Side-chain swaps in an antibody Fv against ThiS

The target was the bacterial sulfur carrier protein ThiS.

Target sequence: MQVQVNSEKIEIEEGLTIDKFFFSYANKEARGVALAVNDSVVSRKDWAQTVLHENDRILIITATQGG

Starting Fv, with heavy and light chains each numbered sequentially: VH: QVQLVQSGAEVKKPGASVKVSCKASGYTFTDYILNWVRQATGQGLEWMGGMNLEYGYTGYAQKFQGRVTMTTNTAISTAYMELSSLRSEDTAVYYCVRIYQFFDGDPFPTKVEPWGQGTLVTVSS VL: QSVLTQPPSASGTPGQRVTISCSGSSSKIANYLISWYQQLPGTAPKLLIYSNNNRPSGVPDRFSGSKSGTSASLAIGGLQSEDEADYYCAAILFSEVNYQVFGGGTRLTVL

A model of the two together, with the target as the first chain:
């Protein structure tokens, strides 16, 4: 299924939860990350229960934005 | 240093099995996805399967489904790929690789994608 | 069988700019992130480009990637003799494991 991550459209497997998607897309070492789906921030404690859907808009923001 | 060190070359007969090991060092083994890729002599790269070590999932390419098994021993940071019912066309170099994926704005821009040195498996009668 | 099609060979002279194409056979390929690998003879592949157009640390800036629609390109500017190698594109489907598809590879000869 297609989703948008920041400015890129990407293909992901159907039925992924946010935690599994994030581990696949980035690695577990990515720290200081805020994540929103369709303009709503999803706290990290809710990632495992939040399923992604076709055309979801995912925004990933790091706290350490350099250059 | 982040390293993946594989077991040595093997010679097998058709119908046998081979188990290739891949020992990781220099990073937290379960924090990353590990893939297995093979390459027959003079041929291209072929994805065999992947291992999600955090959640304990494996996924195999359809071509290898039923013949391949990927396992781990997390106590020694080692992954294994076992391929059964070997044929001459399974003669290849087998690589383990820790896959490198970044999103825009990743704070660790110096990350590398380590590949194992490769394990030659020769299947001949 | 390859979902990603590359020319089997390419060539150039030192200092020239060379482009290697990678095209998908499906419209869904437009949504895949493309990686590029360099493989020198007798060695494991090395990641050159990830996520269509990004270079890992240590890769010279004369290597660049781009993607438009269902086609991706690797460009090598200022061609050097040590660039003679095989080059592979790869597409990634994000899943519980990272699922990959490799192109057939392009052998670059430096004349």
């Amino acid at each position: 299924m297609q989703v948008q991550v920041n400015s890129e459209k990407i293909e992901i497997e159907e039925g992924l939860t946010i935690d599994k998607f994030f581990f696949s897309y980035a690695n577990k070492e990515a720290r200081g990350v805020a994540l929103a789906v369709n303009d709503s921030v999803v706290s990290r404690k809710d990632w495992a229960q939040t399923v992604l859907h076709e055309n979801d808009r995912i925004l990933i923001i790091t706290a350490t934005q350099g250059g | 240093q982040v390293q993946l060190v594989q077991s040595g070359a093997e010679v097998k007969k058709p119908g046998a099995s081979v188990k290739v090991s891949c020992k990781a060092s220099g990073y937290t083994f379960t924090d990353y996805i590990l893939n297995w890729v093979r390459q027959a002599t003079g041929q291209g790269l072929e994805w065999m399967g992947g291992m999600n070590l955090e959640y304990g999932y494996t996924g195999y390419a359809q071509k290898f489904q039923g013949r391949v098994t990927m396992t781990t021993n997390t106590a020694i940071s080692t992954a294994y790929m076992e391929l059964s019912s070997l044929r001459s066309e399974d003669t290849a170099v087998y690589y383990c690789v820790r896959i490198y994926q970044f999103f825009d704005g990743d704070p660790f821009p110096t990350k590398v994608e380590p590949w194992g040195q490769g394990t030659l498996v020769t299947v001949s009668s | 069988q390859s979902v990603l099609t590359q020319p089997p060979s390419a060539s150039g002279t030192p200092g020239q700019r060379v482009t290697i194409s990678c095209s998908g056979s499906s419209s869904k390929i437009a949504n895949y992130l493309i990686s590029w690998y360099q493989q020198l003879p007798g060695t494991a592949p090395k990641l050159l480009i990830y996520s269509n157009n990004n270079r890992p640390s240590g890769v010279p800036d004369r290597f660049s990637g781009s993607k438009s629609g269902t086609s991706a390109s690797l460009a090598i500017g200022g061609l050097q003799s040590e660039d003679e190698a095989d080059y592979y594109c790869a597409a990634i489907l994000f899943s519980e494991v990272n699922y990959q598809v490799f192109g057939g590879g392009t052998r670059l000869t430096v004349l």

All structures and binding outcomes here came from computed models of the complex and assessments of their interfaces, and none was measured.

1. The first variant combined heavy Y57N and heavy F108M. Heavy Y57, in CDR-H2, lay against target K20 and hydrogen-bonded to it, while heavy F108, in CDR-H3, had no consistent target contact. Predicted affinity was essentially unchanged, and the starting design remained the parent. The asparagine only grazed K20, the methionine found no partner, and heavy Q101 settled against target N27. The tyrosine's hold on K20 may have been worth little, or its loss may have been offset.

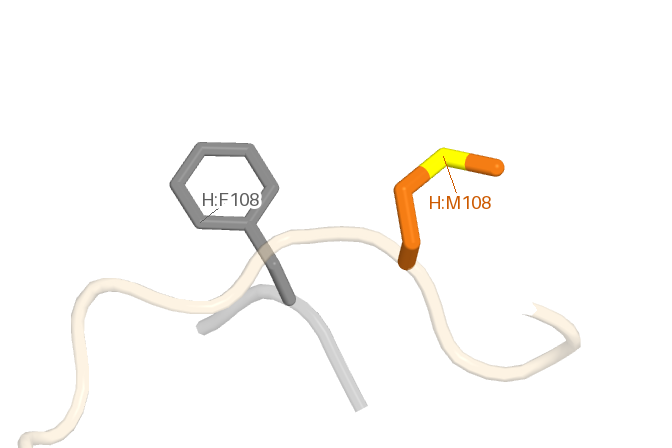
Heavy F108M is shown with the old binder laid onto the new pose, in close-up colours of gray for old, orange for new and blue for target residues, none of which is near enough to appear here. Throughout, dashed lines are the polar contacts of just the one model drawn; the text counts only contacts that most of the models share.

2. Light L33R was paired with light S95D. Light L33, in CDR-L1, touched target I10; light S95, in CDR-L3, rested on target E13 and hydrogen-bonded through its backbone to target S24. The pair was predicted to impair binding and was dropped. No reliable pose emerged, so new contacts could not be read. Arginine beside a hydrophobic residue and aspartate beside a glutamate were both plausible liabilities.

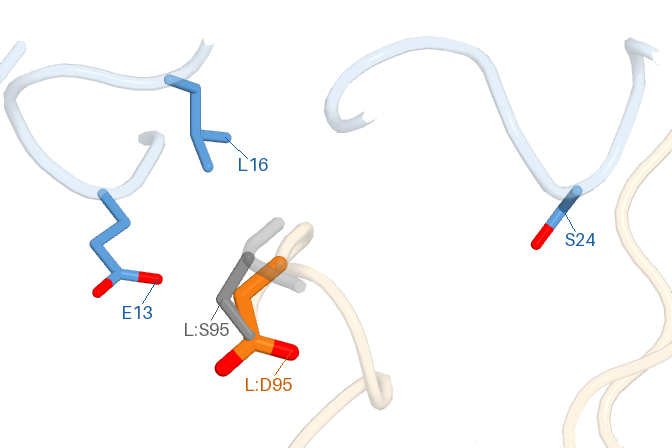
Light S95D is shown with target E13, L16 and S24.

3. Two CDR-H3 swaps came together, heavy Q101H and G105L. The glutamine had only brushed target Y25, A26 and N27, and the glycine backbone had hydrogen-bonded to target T62. Predicted affinity was much higher, and this variant became the parent. The histidine packed against A26 and N27, and the leucine against target V33. Heavy F102 and F103 both gained backbone-to-backbone hydrogen bonds with target Y25, although heavy Y55 lost its bond to target D19. Better seating of the whole loop probably explained the gain, which could not be assigned to either swap.

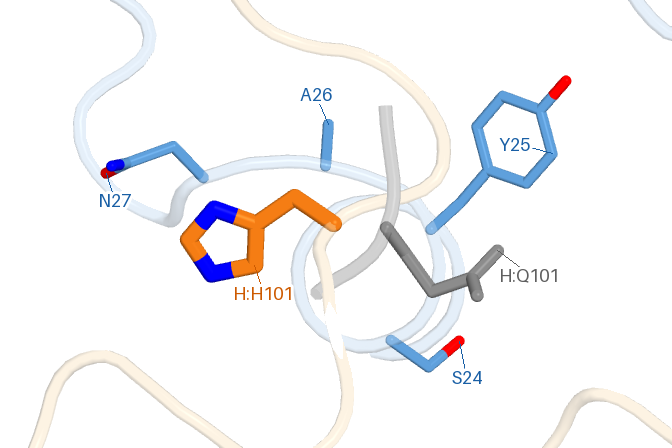
Heavy Q101H is shown with target S24, Y25, A26 and N27.

4. This variant carried light K28R and F94Y. Light K28, in CDR-L1, had no lasting contact. Light F94, in CDR-L3, sat among target I10, I12, S24 and Y25, its backbone paired with those of target E11 and E13. The predicted effect was strongly negative, and the parent was kept. The complex could not be modelled with confidence. One possible cause was the added hydroxyl, which is costly to bury in a largely hydrophobic site without a hydrogen-bond partner.

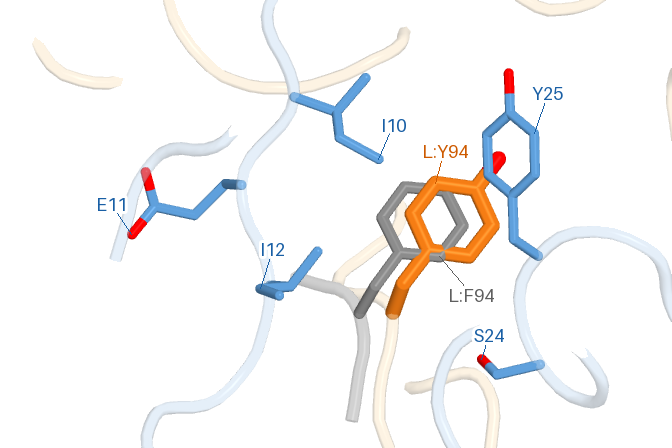
Light F94Y is shown among target I10, E11, I12, S24 and Y25.

5. Light F94Y was next combined with heavy F102Y. Heavy F102 lay on target Y25 and shared a backbone hydrogen bond with it, while light F94 occupied its site between target I10, I12, S24 and Y25. Predicted affinity was far lower, so neither swap was retained. The binder's placement was uncertain. Both swaps added a hydroxyl to a ring that touched Y25, and either could have disturbed that packing.

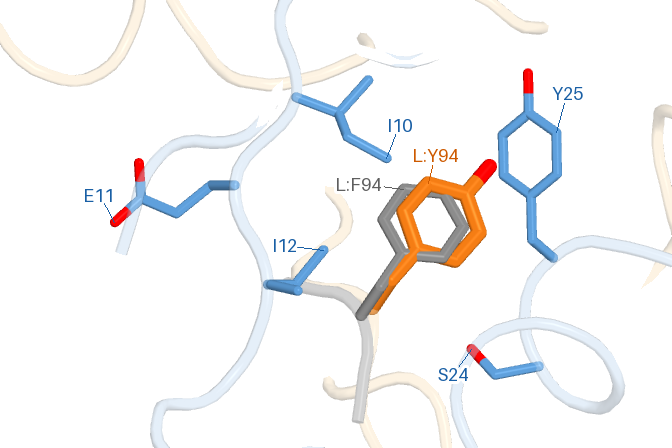
Target I10, E11, I12, S24 and Y25 are drawn around light F94Y.

6. Heavy E54P accompanied light F94Y. Heavy E54, in CDR-H2, touched target F23 and K28 and formed a salt bridge with the lysine; light F94 had the contacts just described. The combination was predicted to impair binding severely and was discarded. Again there was no dependable pose. Proline removed a complementary charge and may have strained the loop, though the recurrence of light F94Y made it the common suspect.

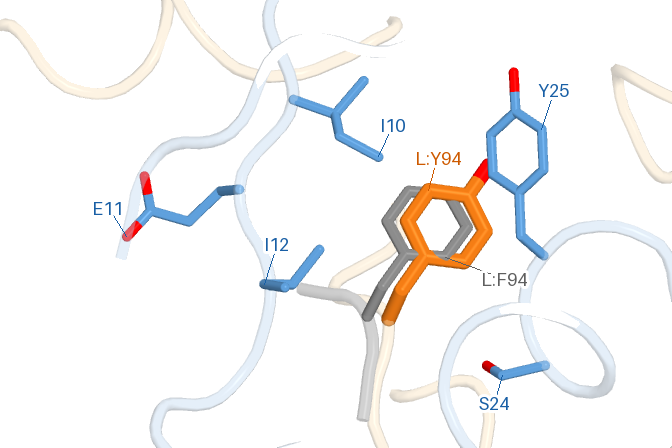
The light F94Y swap appears beside target I10, E11, I12, S24 and Y25.

7. The swaps were heavy I33P and H101W. In the parent, heavy I33 of CDR-H1 touched target S24, and heavy H101 lay against target A26 and N27. The predicted effect was large and negative, leaving the parent in place. The proline now met N27 and the tryptophan met target Y25. Light F94 lost S24, while light E96 gained a salt bridge to target K20. The bulkier ring or the constrained backbone may have shifted the fit at a cost the new bridge could not repay.

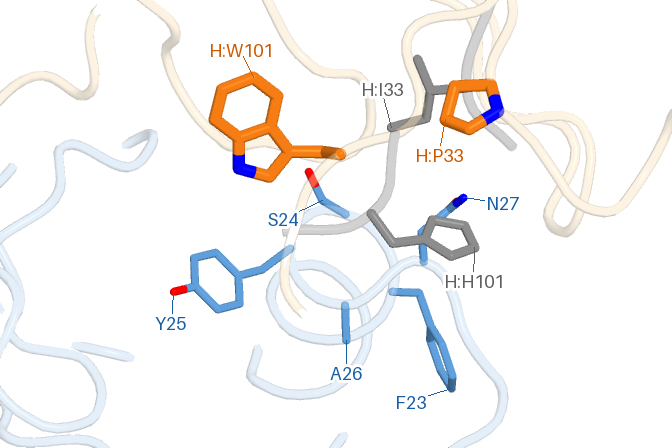
Heavy H101W and I33P are shown with target F23, S24, Y25, A26 and N27.

8. Light L93K was made alone, replacing a CDR-L3 leucine that touched target E11 and I12. It was predicted to improve binding and was carried forward. The lysine kept both contacts and also reached target E13, while light N98 lost a hydrogen bond to the backbone of target S24. Lysine probably suited the site because its long aliphatic stem preserved packing while bringing positive charge near two glutamates, although no salt bridge appeared.

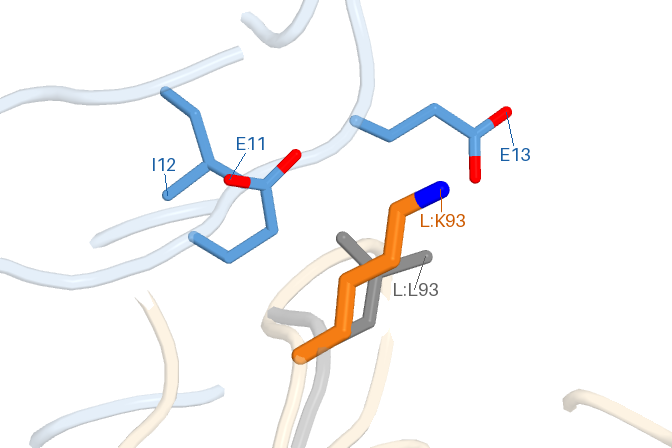
Light L93K is shown with target E11, I12 and E13.

9. Light F94Y and S95D changed adjacent residues. The phenylalanine touched target I10, S24 and Y25 and retained its backbone pairing; the serine hydrogen-bonded to target E13 and, through its backbone, to S24. Predicted affinity was much lower than the parent's, and the variant was set aside. Its pose was too uncertain to interpret. Every variant containing light F94Y had now fared similarly, which cast doubt on the hydroxyl without isolating its effect.

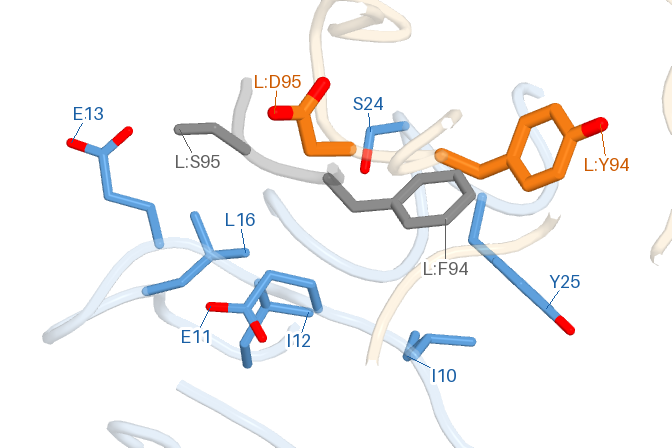
Light F94Y and S95D are laid onto the parent's pose, with target I10, E11, I12, E13, L16, S24 and Y25.

10. Heavy Y57W came with heavy D106S. The tyrosine rested on target K20, and the CDR-H3 aspartate had no regular partner. Predicted affinity was higher, and both swaps entered the parent. The tryptophan spanned target K20 and F23, while the serine skimmed target N27 and E29. Heavy E54 gained a salt bridge to target R31, heavy F103 exchanged target T62 for A30, and heavy D104 packed against N27. The broader ring may have helped, as may the removal of a negative charge near E29.

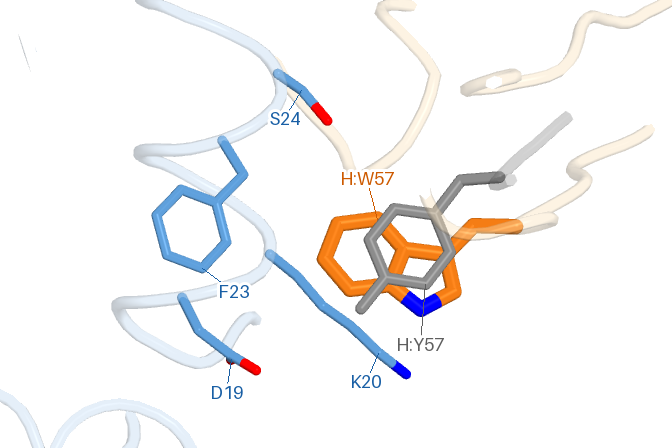
Heavy Y57W is shown with target D19, K20, F23 and S24.

11. Heavy W57Y was combined with heavy D104N. The tryptophan had covered target K20 and F23, and the aspartate, in CDR-H3, had touched and hydrogen-bonded to target N27. The predicted effect was negative, so the parent stayed. Tyrosine reached only K20, and asparagine held no stable contact. The backbones of heavy F103 and L105 also lost their hydrogen bonds to N27. Both reduced aromatic coverage and a loosened CDR-H3 could have contributed.

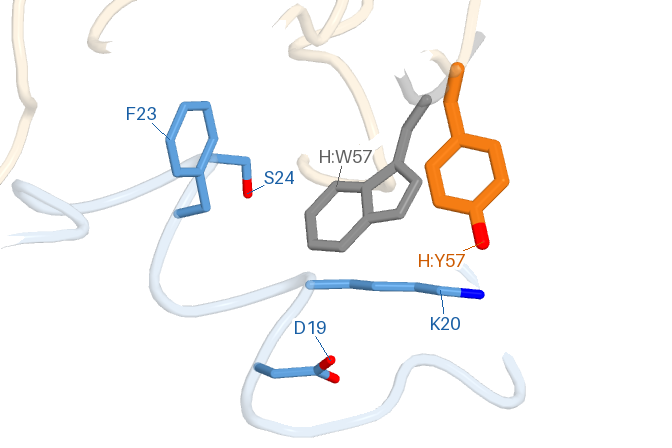
Heavy W57Y is shown beside target D19, K20, F23 and S24.

12. Heavy W57Q, on its own, replaced the ring lying across target K20 and F23. The swap was predicted to impair binding greatly and was not kept. Glutamine made only glancing contact with K20. Heavy I33 and N52 picked up F23, but the bridge from heavy E54 to target R31 disappeared, along with some CDR-H3 contacts. This suggested that the tryptophan both supplied packing surface and supported the surrounding pose.

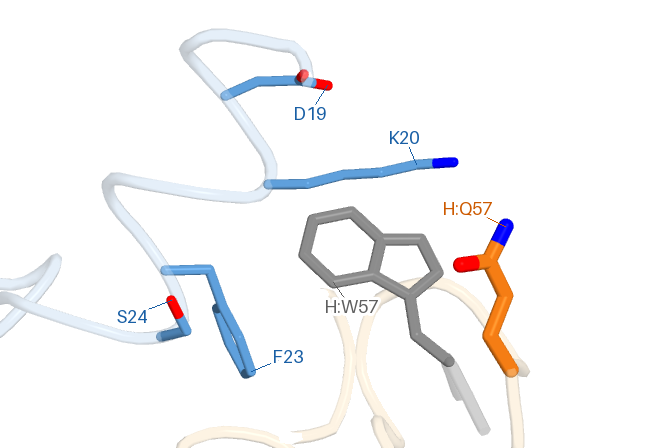
Target D19, K20, F23 and S24 are drawn with heavy W57Q.

13. Light S95D was now tested singly, at a serine that rested against target E13. Predicted affinity was far lower, and the serine stayed. The aspartate still touched E13 and made a backbone hydrogen bond to target S24, but it put two negative charges close together. Farther away, heavy W57 lost target F23 and heavy E54 lost its bridge to target R31. Repulsion was the likely cause, and it may also have affected the earlier pairs containing this swap.

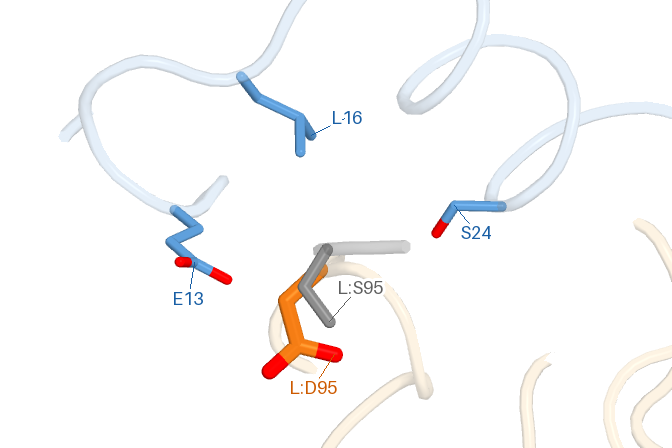
Light S95D appears alongside target E13, L16 and S24.

14. Heavy F103L was paired with light S95I. Heavy F103 contacted target Y25, A26, A30 and I60, with backbone hydrogen bonds to target Y25 and N27; light S95 touched target E13. The predicted effect was sharply negative, and both swaps were dropped. No trustworthy arrangement of the complex was obtained. Leucine may have underfilled the phenylalanine's broad site, or the branched isoleucine may have crowded E13.

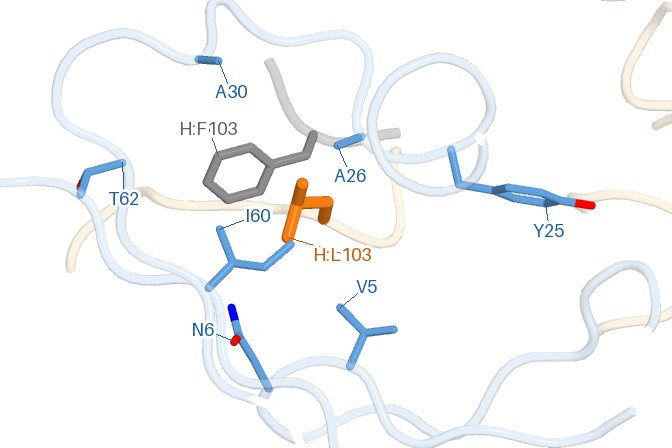
Heavy F103L is shown with target V5, N6, Y25, A26, A30, I60 and T62.

15. Heavy W57K was another single swap of the tryptophan on target K20 and F23. It left predicted affinity much lower, and the parent was retained. The lysine made no persistent contact, and heavy N52 and E54 took up packing on F23. As with glutamine, a flexible polar chain apparently could not replace the broad ring. A positive charge near K20 may have added a penalty.

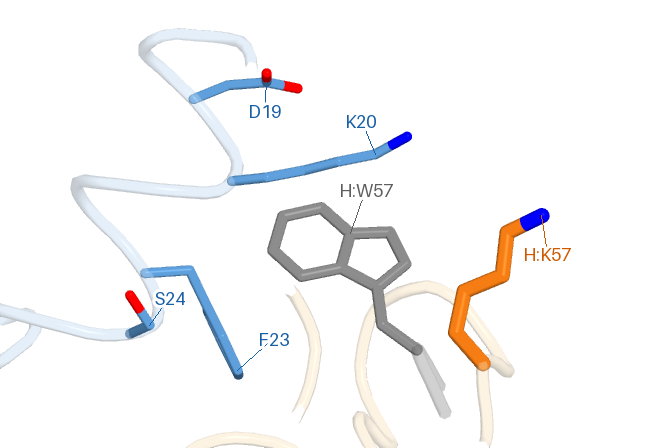
Heavy W57K is shown near target D19, K20, F23 and S24.

16. Heavy D104G removed the side chain that lay against target N27 and hydrogen-bonded to it. This was predicted to impair binding markedly, so the aspartate was kept. Glycine did not engage the target, and its neighbours rearranged: heavy H101 moved from N27 to target Y25, and heavy F102 lost both its packing and its backbone bond to Y25. Together with the contacts lost in the asparagine variant, this suggested that aspartate helped hold CDR-H3 in register.

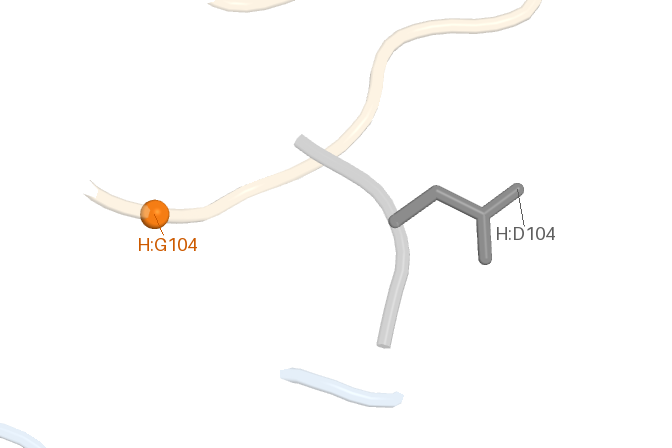
Heavy D104G is shown with the old binder laid onto the new pose and no target residue close enough to draw.

17. Light L33I and F94M were made together. The leucine touched target E8 and I10, while the phenylalanine contacted target I10, I12, F21 and Y25. The predicted effect was strongly negative, and the parent stood. Isoleucine kept only I10. Methionine preserved the backbone pairing with target E11 and E13 and most of the packing, but missed F21. Shape therefore seemed to matter beyond hydrophobicity, though these modest contact losses did not fully explain so large a change.

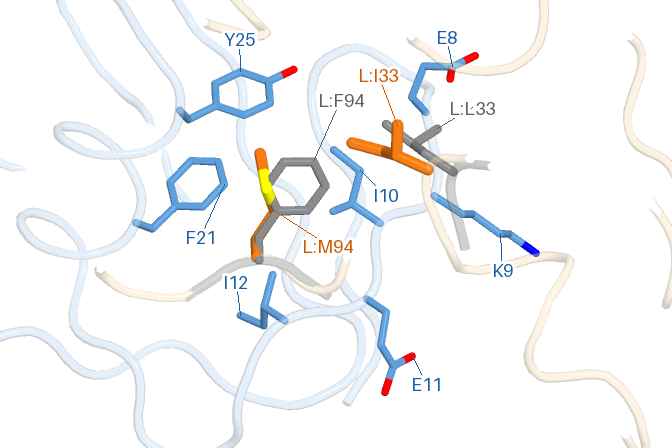
Light F94M and L33I are shown with target E8, K9, I10, E11, I12, F21 and Y25.

18. Light N98I and Y99R altered CDR-L3. The asparagine had hydrogen-bonded to the backbone of target S24, and the tyrosine had no sustained contact. The pair was predicted to improve binding, and both swaps were adopted. Isoleucine packed against S24, while arginine just reached target E13. Nonpolar packing may have served better than the hydrogen bond, or extra positive charge may have complemented the acidic patch; the two were not separated.

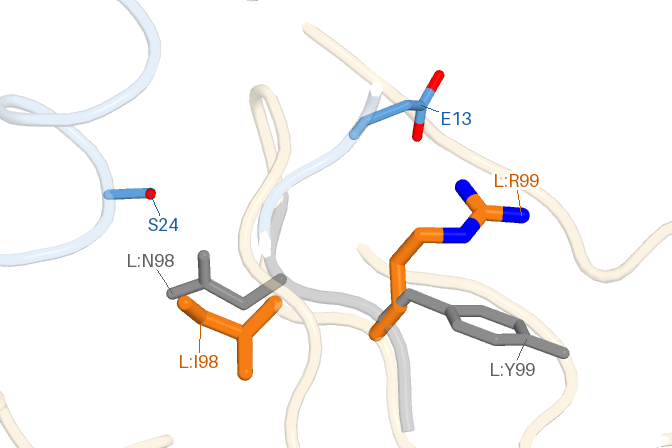
Light N98I and Y99R are shown with target E13 and S24.

Variant 18 was the best design overall, with far higher predicted affinity than the start and a confidently modelled interface. It carried heavy Y57W, Q101H, G105L and D106S, and light L93K, N98I and Y99R.

Final sequence: VH: QVQLVQSGAEVKKPGASVKVSCKASGYTFTDYILNWVRQATGQGLEWMGGMNLEYGWTGYAQKFQGRVTMTTNTAISTAYMELSSLRSEDTAVYYCVRIYHFFDLSPFPTKVEPWGQGTLVTVSS VL: QSVLTQPPSASGTPGQRVTISCSGSSSKIANYLISWYQQLPGTAPKLLIYSNNNRPSGVPDRFSGSKSGTSASLAIGGLQSEDEADYYCAAIKFSEVIRQVFGGGTRLTVL

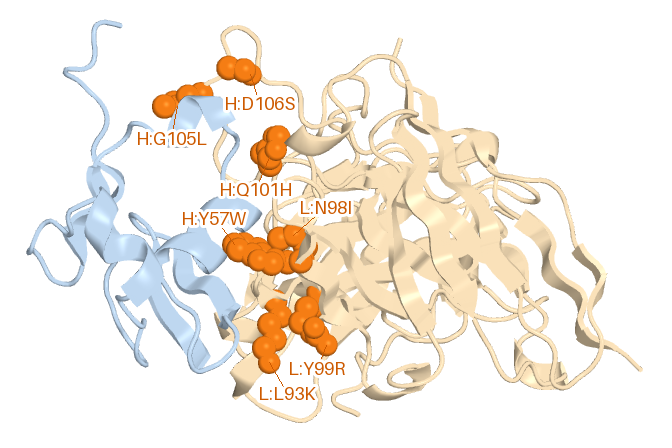
The whole final complex is shown with the target in pale blue, the binder in pale orange and the side chains that differ from the start as orange spheres.

On the heavy chain, the predictions favored a broad aromatic at 57, where tryptophan covered target K20 and F23, and aspartate at 104 to hydrogen-bond with target N27. Single swaps supported both preferences. Evidence from paired swaps also favored a CDR-H3 with H101, F102, F103 and L105, combining close packing with backbone hydrogen bonds along target Y25 to A30. Acidic heavy D31 and E54 complemented target K28 in the final model, with E54 also bridging to target R31.

On the light chain, the predictions favored lysine at 93 beside target E11 and E13, and keeping the small, neutral serine at 95. Less directly, they favored phenylalanine at 94 against target I10, F21 and Y25, and isoleucine at 98 together with arginine at 99. The clearest things to avoid were negative charge at light 95, flexible polar replacements for heavy W57, and glycine at heavy 104. Tyrosine or methionine at light 94, leucine at heavy 103, tryptophan at heavy 101 and proline at heavy 33 or 54 also appeared in disfavored variants, but always alongside another swap.